Editing a Nanobody Against a Natronococcus Multi-ubiquitin Domain-containing Protein

The surface covered by this nanobody lay mainly on the strands of its target, a multi-ubiquitin domain-containing protein from Natronococcus. It combined an exposed stretch of backbone, a hydrophobic patch and a few polar side chains. All structures and outcomes described here were computed, and none was measured.

Target sequence: MPQSVIVNGEEILVGENTTITVLRKAAGISDETIAFYQTDNDVVRLLQDDDVITEQVPEGATIEFHPGQIGLRSEDHSNDTRR

Starting nanobody: EVQLQASGGGLVQAGGSLRLSCAASGRTSGVAAVAWFRQAPGKEREFVTAINGLGGSTSYTDSVKGRFTISRDNAKNTVYLEMNSLKPEDTAVYYCATVLLSLTIDLRDQDFYDYWGQGTQVTVSS

Folding the sequences together gives this model.
Amino acid sequence: MPQSVIVNGEEILVGENTTITVLRKAAGISDETIAFYQTDNDVVRLLQDDDVITEQVPEGATIEFHPGQIGLRSEDHSNDTRR
Amino acid sequence: EVQLQASGGGLVQAGGSLRLSCAASGRTSGVAAVAWFRQAPGKEREFVTAINGLGGSTSYTDSVKGRFTISRDNAKNTVYLEMNSLKPEDTAVYYCATVLLSLTIDLRDQDFYDYWGQGTQVTVSS
Repeated sequence: MPQSVIVNGEEILVGENTTITVLRKAAGISDETIAFYQTDNDVVRLLQDDDVITEQVPEGATIEFHPGQIGLRSEDHSNDTRR
Repeated sequence: EVQLQASGGGLVQAGGSLRLSCAASGRTSGVAAVAWFRQAPGKEREFVTAINGLGGSTSYTDSVKGRFTISRDNAKNTVYLEMNSLKPEDTAVYYCATVLLSLTIDLRDQDFYDYWGQGTQVTVSS
């Protein structure tokens, strides 16, 4: 069964196997953005590129895409396990 | 590690206004949300407001809606709490707190916030 989600204020119908990657392509959204949705109870959920939307996202939810920068970066290394 | 510095508290008469600041330093990349909590004497710490850094949405506890406004200045790595129409019930130590990006964040739940500033005292006299 197709599911409705909202992206950039537009309702989009997604199929049972539609992943976040596929949604990005259909909506012209960079793969360098952070996908998420927020519930009415102010819970924020991140979505991974291989998440299947019908399995992970509520019907009618707004899926948002944020640039990967949230705050100022430290001069420290951005990768975690080297050095 | 993120260091937070809360400031701007003080003594004000009822009906007055204050602006609190929460300045972040250190490893601020990946900060996903910033919140204000407050603790009055003899009471448990309670949620006041939060801003979701991903989409900029804000949340407020009911008792402050319409009186308090949270905002963010990304250039200064600082979050503000504008407090208007203050009441004696608003008297508390106010804490800012932050959380790094993670799969799930409950914006209103203090247990989700990993980094906490020192508090700043707000006292509202009648």

Residues are numbered sequentially along each chain, without an antibody numbering scheme. In the starting model, the binder's CDR3 ran along the target's backbone from Asp42 to Leu46, and its Arg108 formed a salt bridge with that aspartate. In CDR2, Leu54 rested on the target's Phe36, His66 and Ile70, while Asn52 and Ser57 hydrogen-bonded to target Gln38. Each round edited the best design so far, called the current lead.

Round 1. Ser29Ala with Leu107Ile was predicted to lower binding sharply. Ser29, in CDR1, had only grazed the target's Gly71 and Leu72, whereas Leu107, in CDR3, had shared a backbone hydrogen bond with target Asp42 and packed against Asp42 and Val44. The variant could not be placed reliably on the target. Isoleucine branches closer to the backbone and may have fitted poorly, but the two edits could not be judged separately.

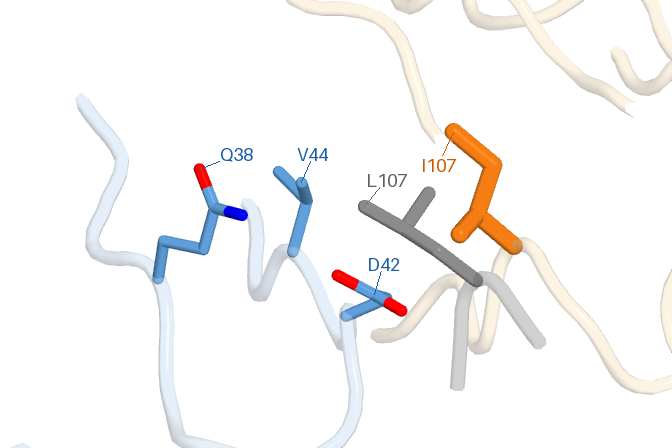
Leu107Ile near target Gln38, Asp42 and Val44, with the old side chain gray, the new one orange and target residues blue. Each close-up shows one of several predicted models, with close polar atoms joined by dashes; only those that persist from model to model count as bonds in the text.

Round 2. In the modelled complex, Val31Ile was an affinity-reducing change. This CDR1 valine had made only glancing contact with target Ile70, and the variant had no dependable pose. So light a contact did not explain the cost of one extra carbon.

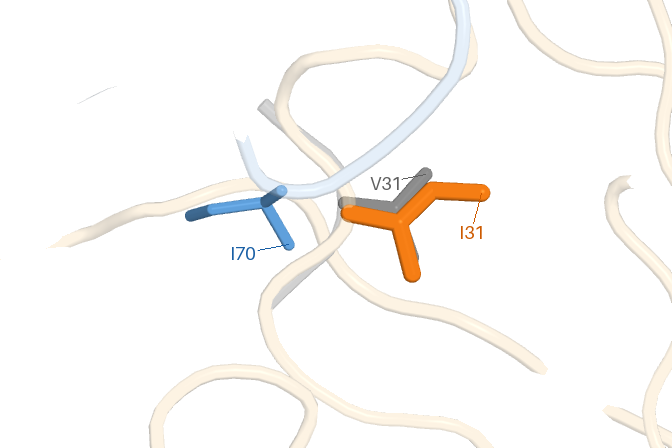
Val31Ile near target Ile70, with the variant laid onto the earlier design's pose.

Round 3. The binder with Leu54Ser and Ile105Lys was a far weaker predicted hit than the current lead. Leu54 had covered the hydrophobic patch and hydrogen-bonded through its backbone to target His66; Ile105, in CDR3, had paired with the backbone of target Val44. No convincing pose remained. Replacing two hydrophobic side chains with polar ones probably removed useful packing, though the share of each was unknown.

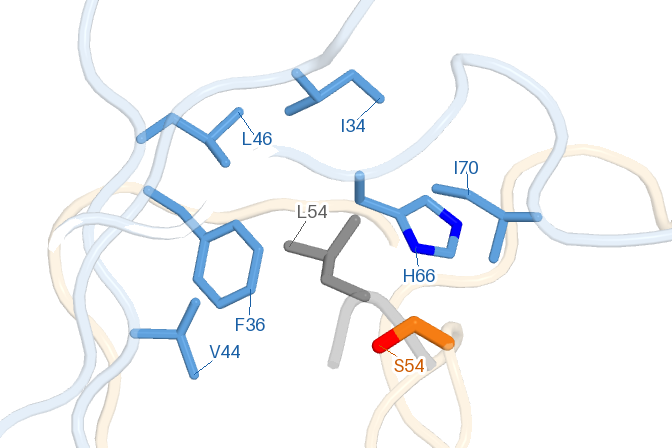
Leu54Ser, laid onto the earlier pose, near target residues including Phe36, His66 and Ile70.

Round 4. Gly55His with Leu107Ala likely disfavored complex formation, and by a wide margin. Gly55, in CDR2, had brushed the target's Phe36 and Glu64, and the variant's position on the target was uncertain. Histidine may have crowded a spot suited to glycine, or alanine may have been too short to replace leucine against target Val44.

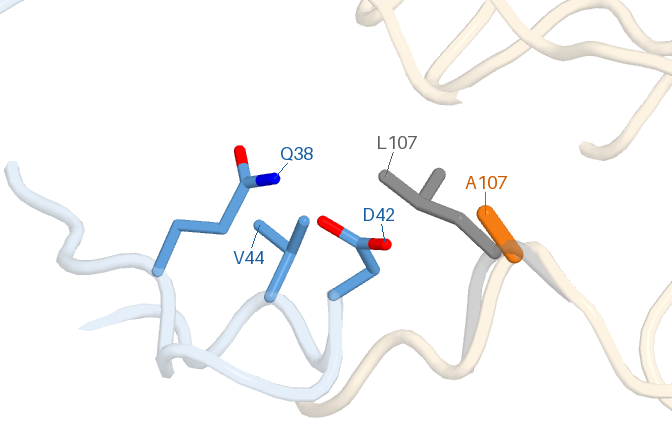
Leu107Ala, laid onto the earlier pose, near target Gln38, Asp42 and Val44.

Round 5. The variant with Asn52Leu and Leu107Tyr seemed, by prediction, to bind far less strongly than the current lead. It too lacked a reliable pose. Leucine's side chain could not supply the hydrogen bond that Asn52 had made to target Gln38, and tyrosine brought a bulky ring to the contact with target Asp42 and Val44. Either could have been responsible.

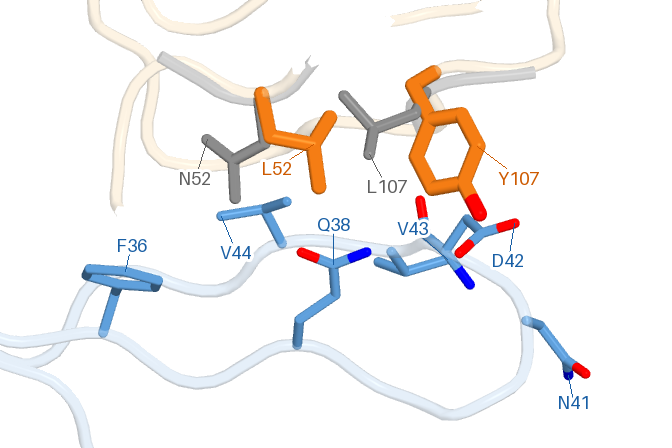
Leu107Tyr and Asn52Leu, laid onto the earlier pose, near target residues including Gln38, Asp42 and Val44.

Round 6. Leu54Phe weakened predicted binding. The leucine's packing on target Phe36, His66 and Ile70 gave way to a complex that could not be modelled with confidence. Because this edit stood alone and kept the position hydrophobic, it suggested that the patch required a particular shape as well as a nonpolar partner.

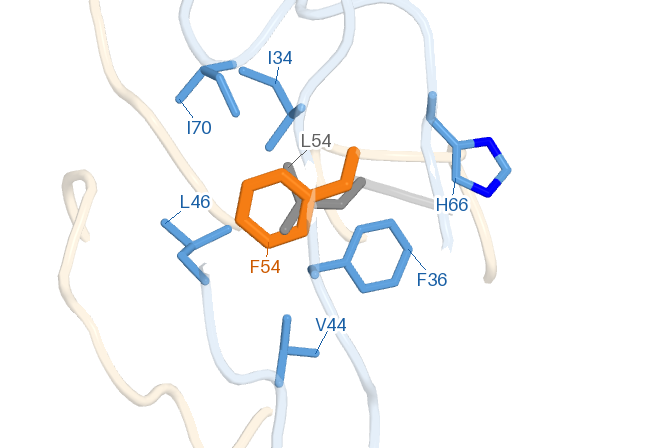
Leu54Phe near target residues including Ile34, Phe36, His66 and Ile70.

Round 7. With Leu100Arg, predicted binding stayed about where it was. Neither side chain at this CDR3 position kept steady contact with the target, consistent with its tolerating a charge. Elsewhere, binder Asn77 gained a hydrogen bond to the backbone of target Arg73, and binder Leu103 packed on target Gln48, without a clear benefit. The edit was not kept.

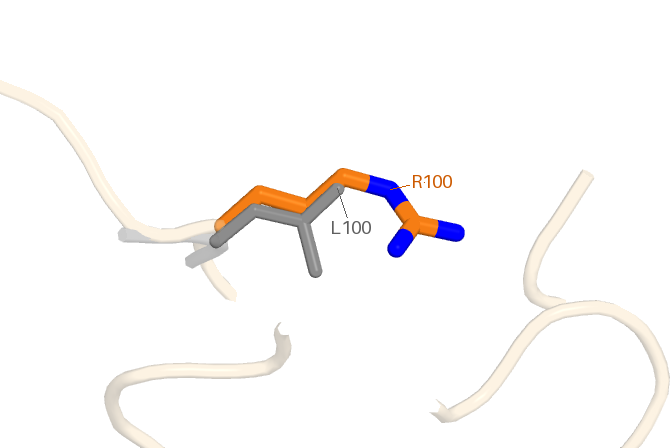
Leu100Arg, with no target residue close enough to be drawn.

Round 8. Ser29Val was an affinity-neutral change in the model. Its light contacts shifted from the target's Gly71 and Leu72 to Ile70, Glu75 and Asp76. Binder Val31 gained a backbone hydrogen bond with target Gly71, and binder Asn77 and Leu103 packed on target Arg73 and Gln48, respectively, but Leu54 lost its bond to target His66. Position 29 appeared peripheral, and the starting design remained the current lead.

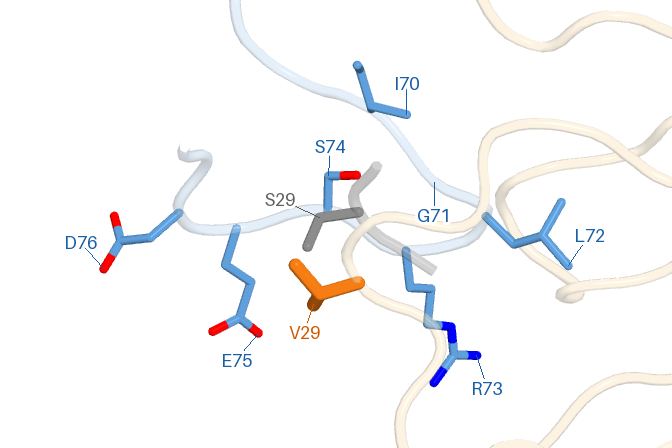
Ser29Val beside the target segment from Ile70 to Asp76.

Round 9. The binder with Gly53Leu and Leu103Pro was a far stronger predicted hit and became the current lead. In CDR2, Gly53 had scarcely reached target His66, whereas Leu53 packed on target Gly71 and Leu72. In CDR3, Pro103 retained the backbone hydrogen bond with target Leu46, which proline can accept through its carbonyl. CDR1 also engaged the target loop: Thr28 paired with the backbone of Leu72, while Val31 paired with that of Gly71 and packed on Leu72. Binder Leu54 lost its bond to target His66. Leucine may have steadied the target loop and proline may have stiffened CDR3, but neither was tested alone.

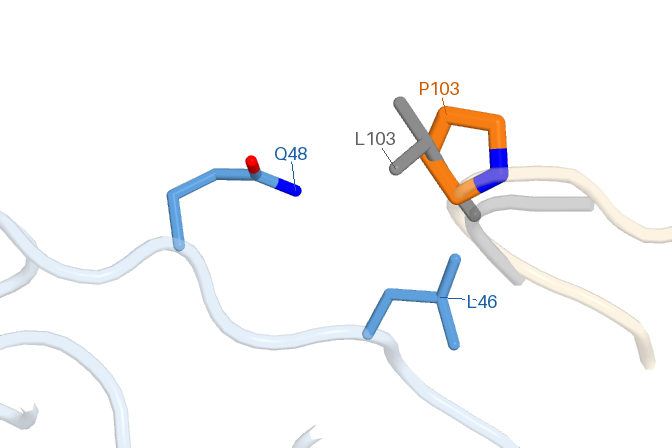
Leu103Pro near target Leu46 and Gln48.

Round 10. Leu53Ile with Leu107Phe was predicted to disfavor complex formation strongly. Ile53 packed on target Ile70 in place of Gly71 and Leu72, while Phe107 kept leucine's backbone bond to target Asp42 and its packing on Asp42 and Val44. The altered contacts pointed toward position 53, although a poorer fit of the ring at 107 could not be excluded.

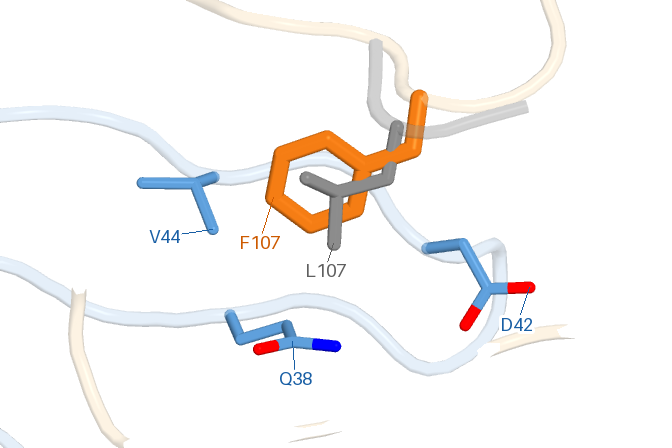
Leu107Phe near target Gln38, Asp42 and Val44.

Round 11. The modelled variant with Leu54Gln and Pro103Tyr seemed to bind much less strongly than the current lead. Leu54 had by now packed on target Ile34 as well as Phe36, His66 and Ile70, and Pro103 had paired with target Leu46. The variant yielded no trustworthy pose. A polar amide on the hydrophobic patch was a plausible cause, as was the loss of proline's rigidity.

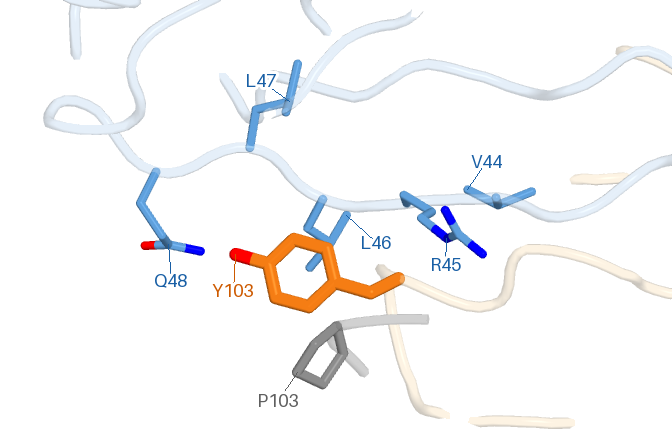
Pro103Tyr, laid onto the earlier pose, beside the target segment from Val44 to Gln48.

Round 12. Leu100Arg, retried on the lead carrying Leu53 and Pro103, strengthened predicted binding and was carried forward. Position 100 still made no steady target contact. Binder Ser59 gained packing on target Asp42, and binder Val31 lost packing on target Leu72, which did not readily explain the gain. Since the edit had been neutral in round 7, its effect was probably indirect and dependent on the surrounding sequence.

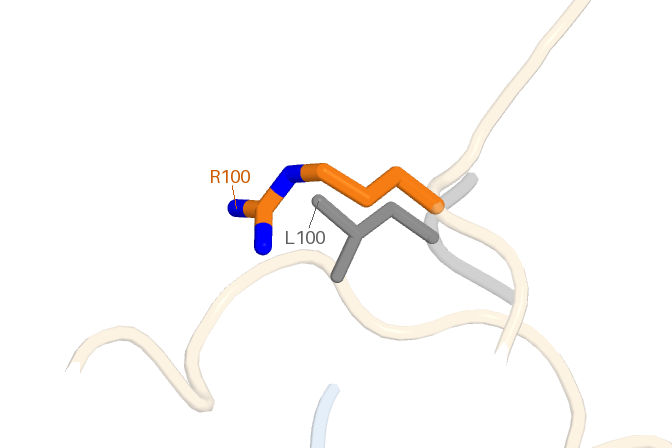
Leu100Arg, with no target residue near enough to appear.

Round 13. With Val31Ile, predicted binding held roughly steady, and the current lead was unchanged. Both residues made the same backbone hydrogen bond with target Gly71, a contact that needs no particular side chain. The edit had been unfavorable in round 2, so the more firmly engaged CDR1 may have accommodated it better.

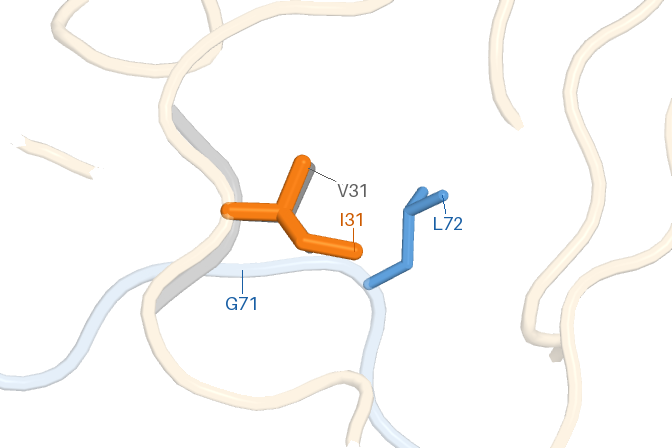
Val31Ile near target Gly71 and Leu72.

Round 14. Leu54Gly was a strongly affinity-reducing change in the prediction. It removed the whole side chain that had covered target Ile34, Phe36, His66 and Ile70, and no reliable pose survived. Together with Leu54Phe, this single edit suggested that the patch needed filling and that leucine had a suitable shape.

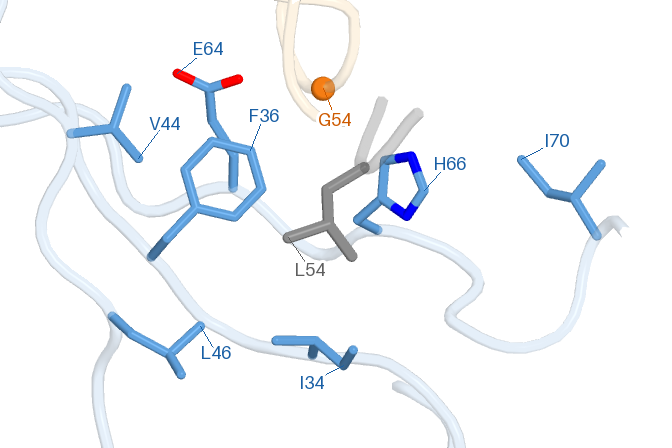
Leu54Gly, laid onto the earlier pose, near target residues including Ile34, Phe36, His66 and Ile70.

Round 15. The binder with Thr28Glu and Ser102Lys was a weaker predicted hit than the current lead. Thr28 had packed on target Leu72 and hydrogen-bonded to the backbone of Leu72 and Ser74; Glu28 merely skimmed that loop. In CDR3, serine and lysine at 102 both just grazed target Leu46. Binder Leu53 lost its packing on target Leu72, while Leu54 regained its bond to target His66. Loss of threonine's compact, hydroxyl-bearing side chain was the likelier cause, though it was not isolated.

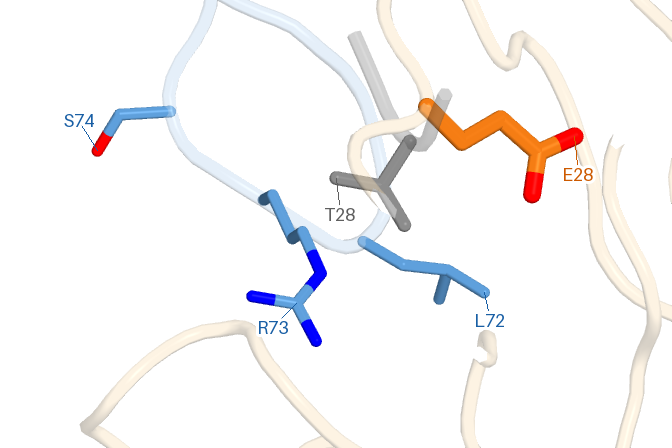
Thr28Glu near target Leu72, Arg73 and Ser74.

Round 16. Leu53Gln with Asp106Tyr likely disfavored complex formation. Leu53 had packed on target Gly71 and Leu72 and made a backbone hydrogen bond to His66, but Gln53 touched all three only lightly. In CDR3, Tyr106 packed on target Val43 as aspartate had. A new backbone bond from binder Gly55 to target His66, and packing of binder Asn77 on target Leu72 and Arg73, did not compensate. The contacts suggested a need for nonpolar packing at 53, without clearing the second edit.

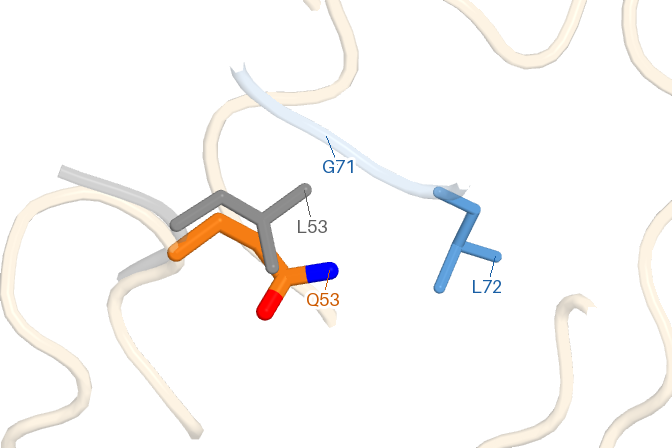
Leu53Gln near target Gly71 and Leu72.

The best design overall was the lead from round 12, carrying Gly53Leu, Leu100Arg and Leu103Pro. It was predicted to bind far better than the starting nanobody, and its modelled interface was moderately confident.

Final nanobody: EVQLQASGGGLVQAGGSLRLSCAASGRTSGVAAVAWFRQAPGKEREFVTAINLLGGSTSYTDSVKGRFTISRDNAKNTVYLEMNSLKPEDTAVYYCATVRLSPTIDLRDQDFYDYWGQGTQVTVSS

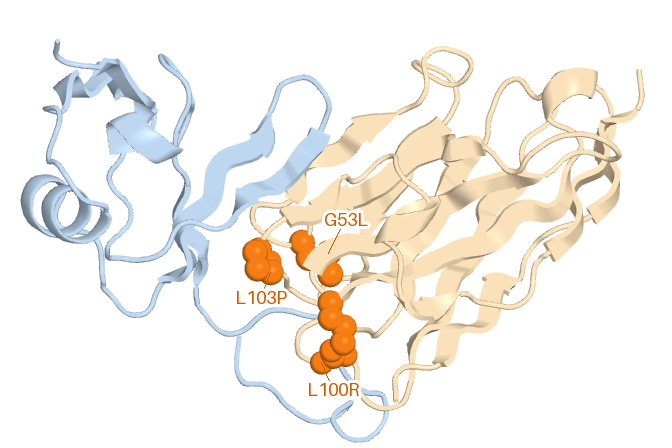
The whole final complex, with the target pale blue, the binder pale orange and the side chains that differ from the start shown as orange spheres.

The predictions favored a binder that held three parts of this target. On the patch formed by target Ile34, Phe36, His66 and Ile70, they favored leucine at binder position 54, with Asn52 and Ser57 hydrogen-bonding to target Gln38 nearby. Along target Asp42 to Leu46, they favored backbone pairing through binder Pro103, Ile105 and Leu107, with Arg108 supplying a positive charge to the aspartate. At the target loop from Ile70 to Ser74, they favored nonpolar packing from binder Leu53, a small hydrogen-bonding side chain at Thr28, and backbone bonds from Gly30 and Val31. Arginine at binder position 100 helped without steady contact, but only once Leu53 and Pro103 were present.

The clearest changes to avoid were removing the side chain at binder position 54 or making it aromatic. The predictions also disfavored polar residues at 53 or 54, isoleucine at 53, glutamate at 28 and every replacement tried for Leu107, although each of those was tested only alongside a second edit.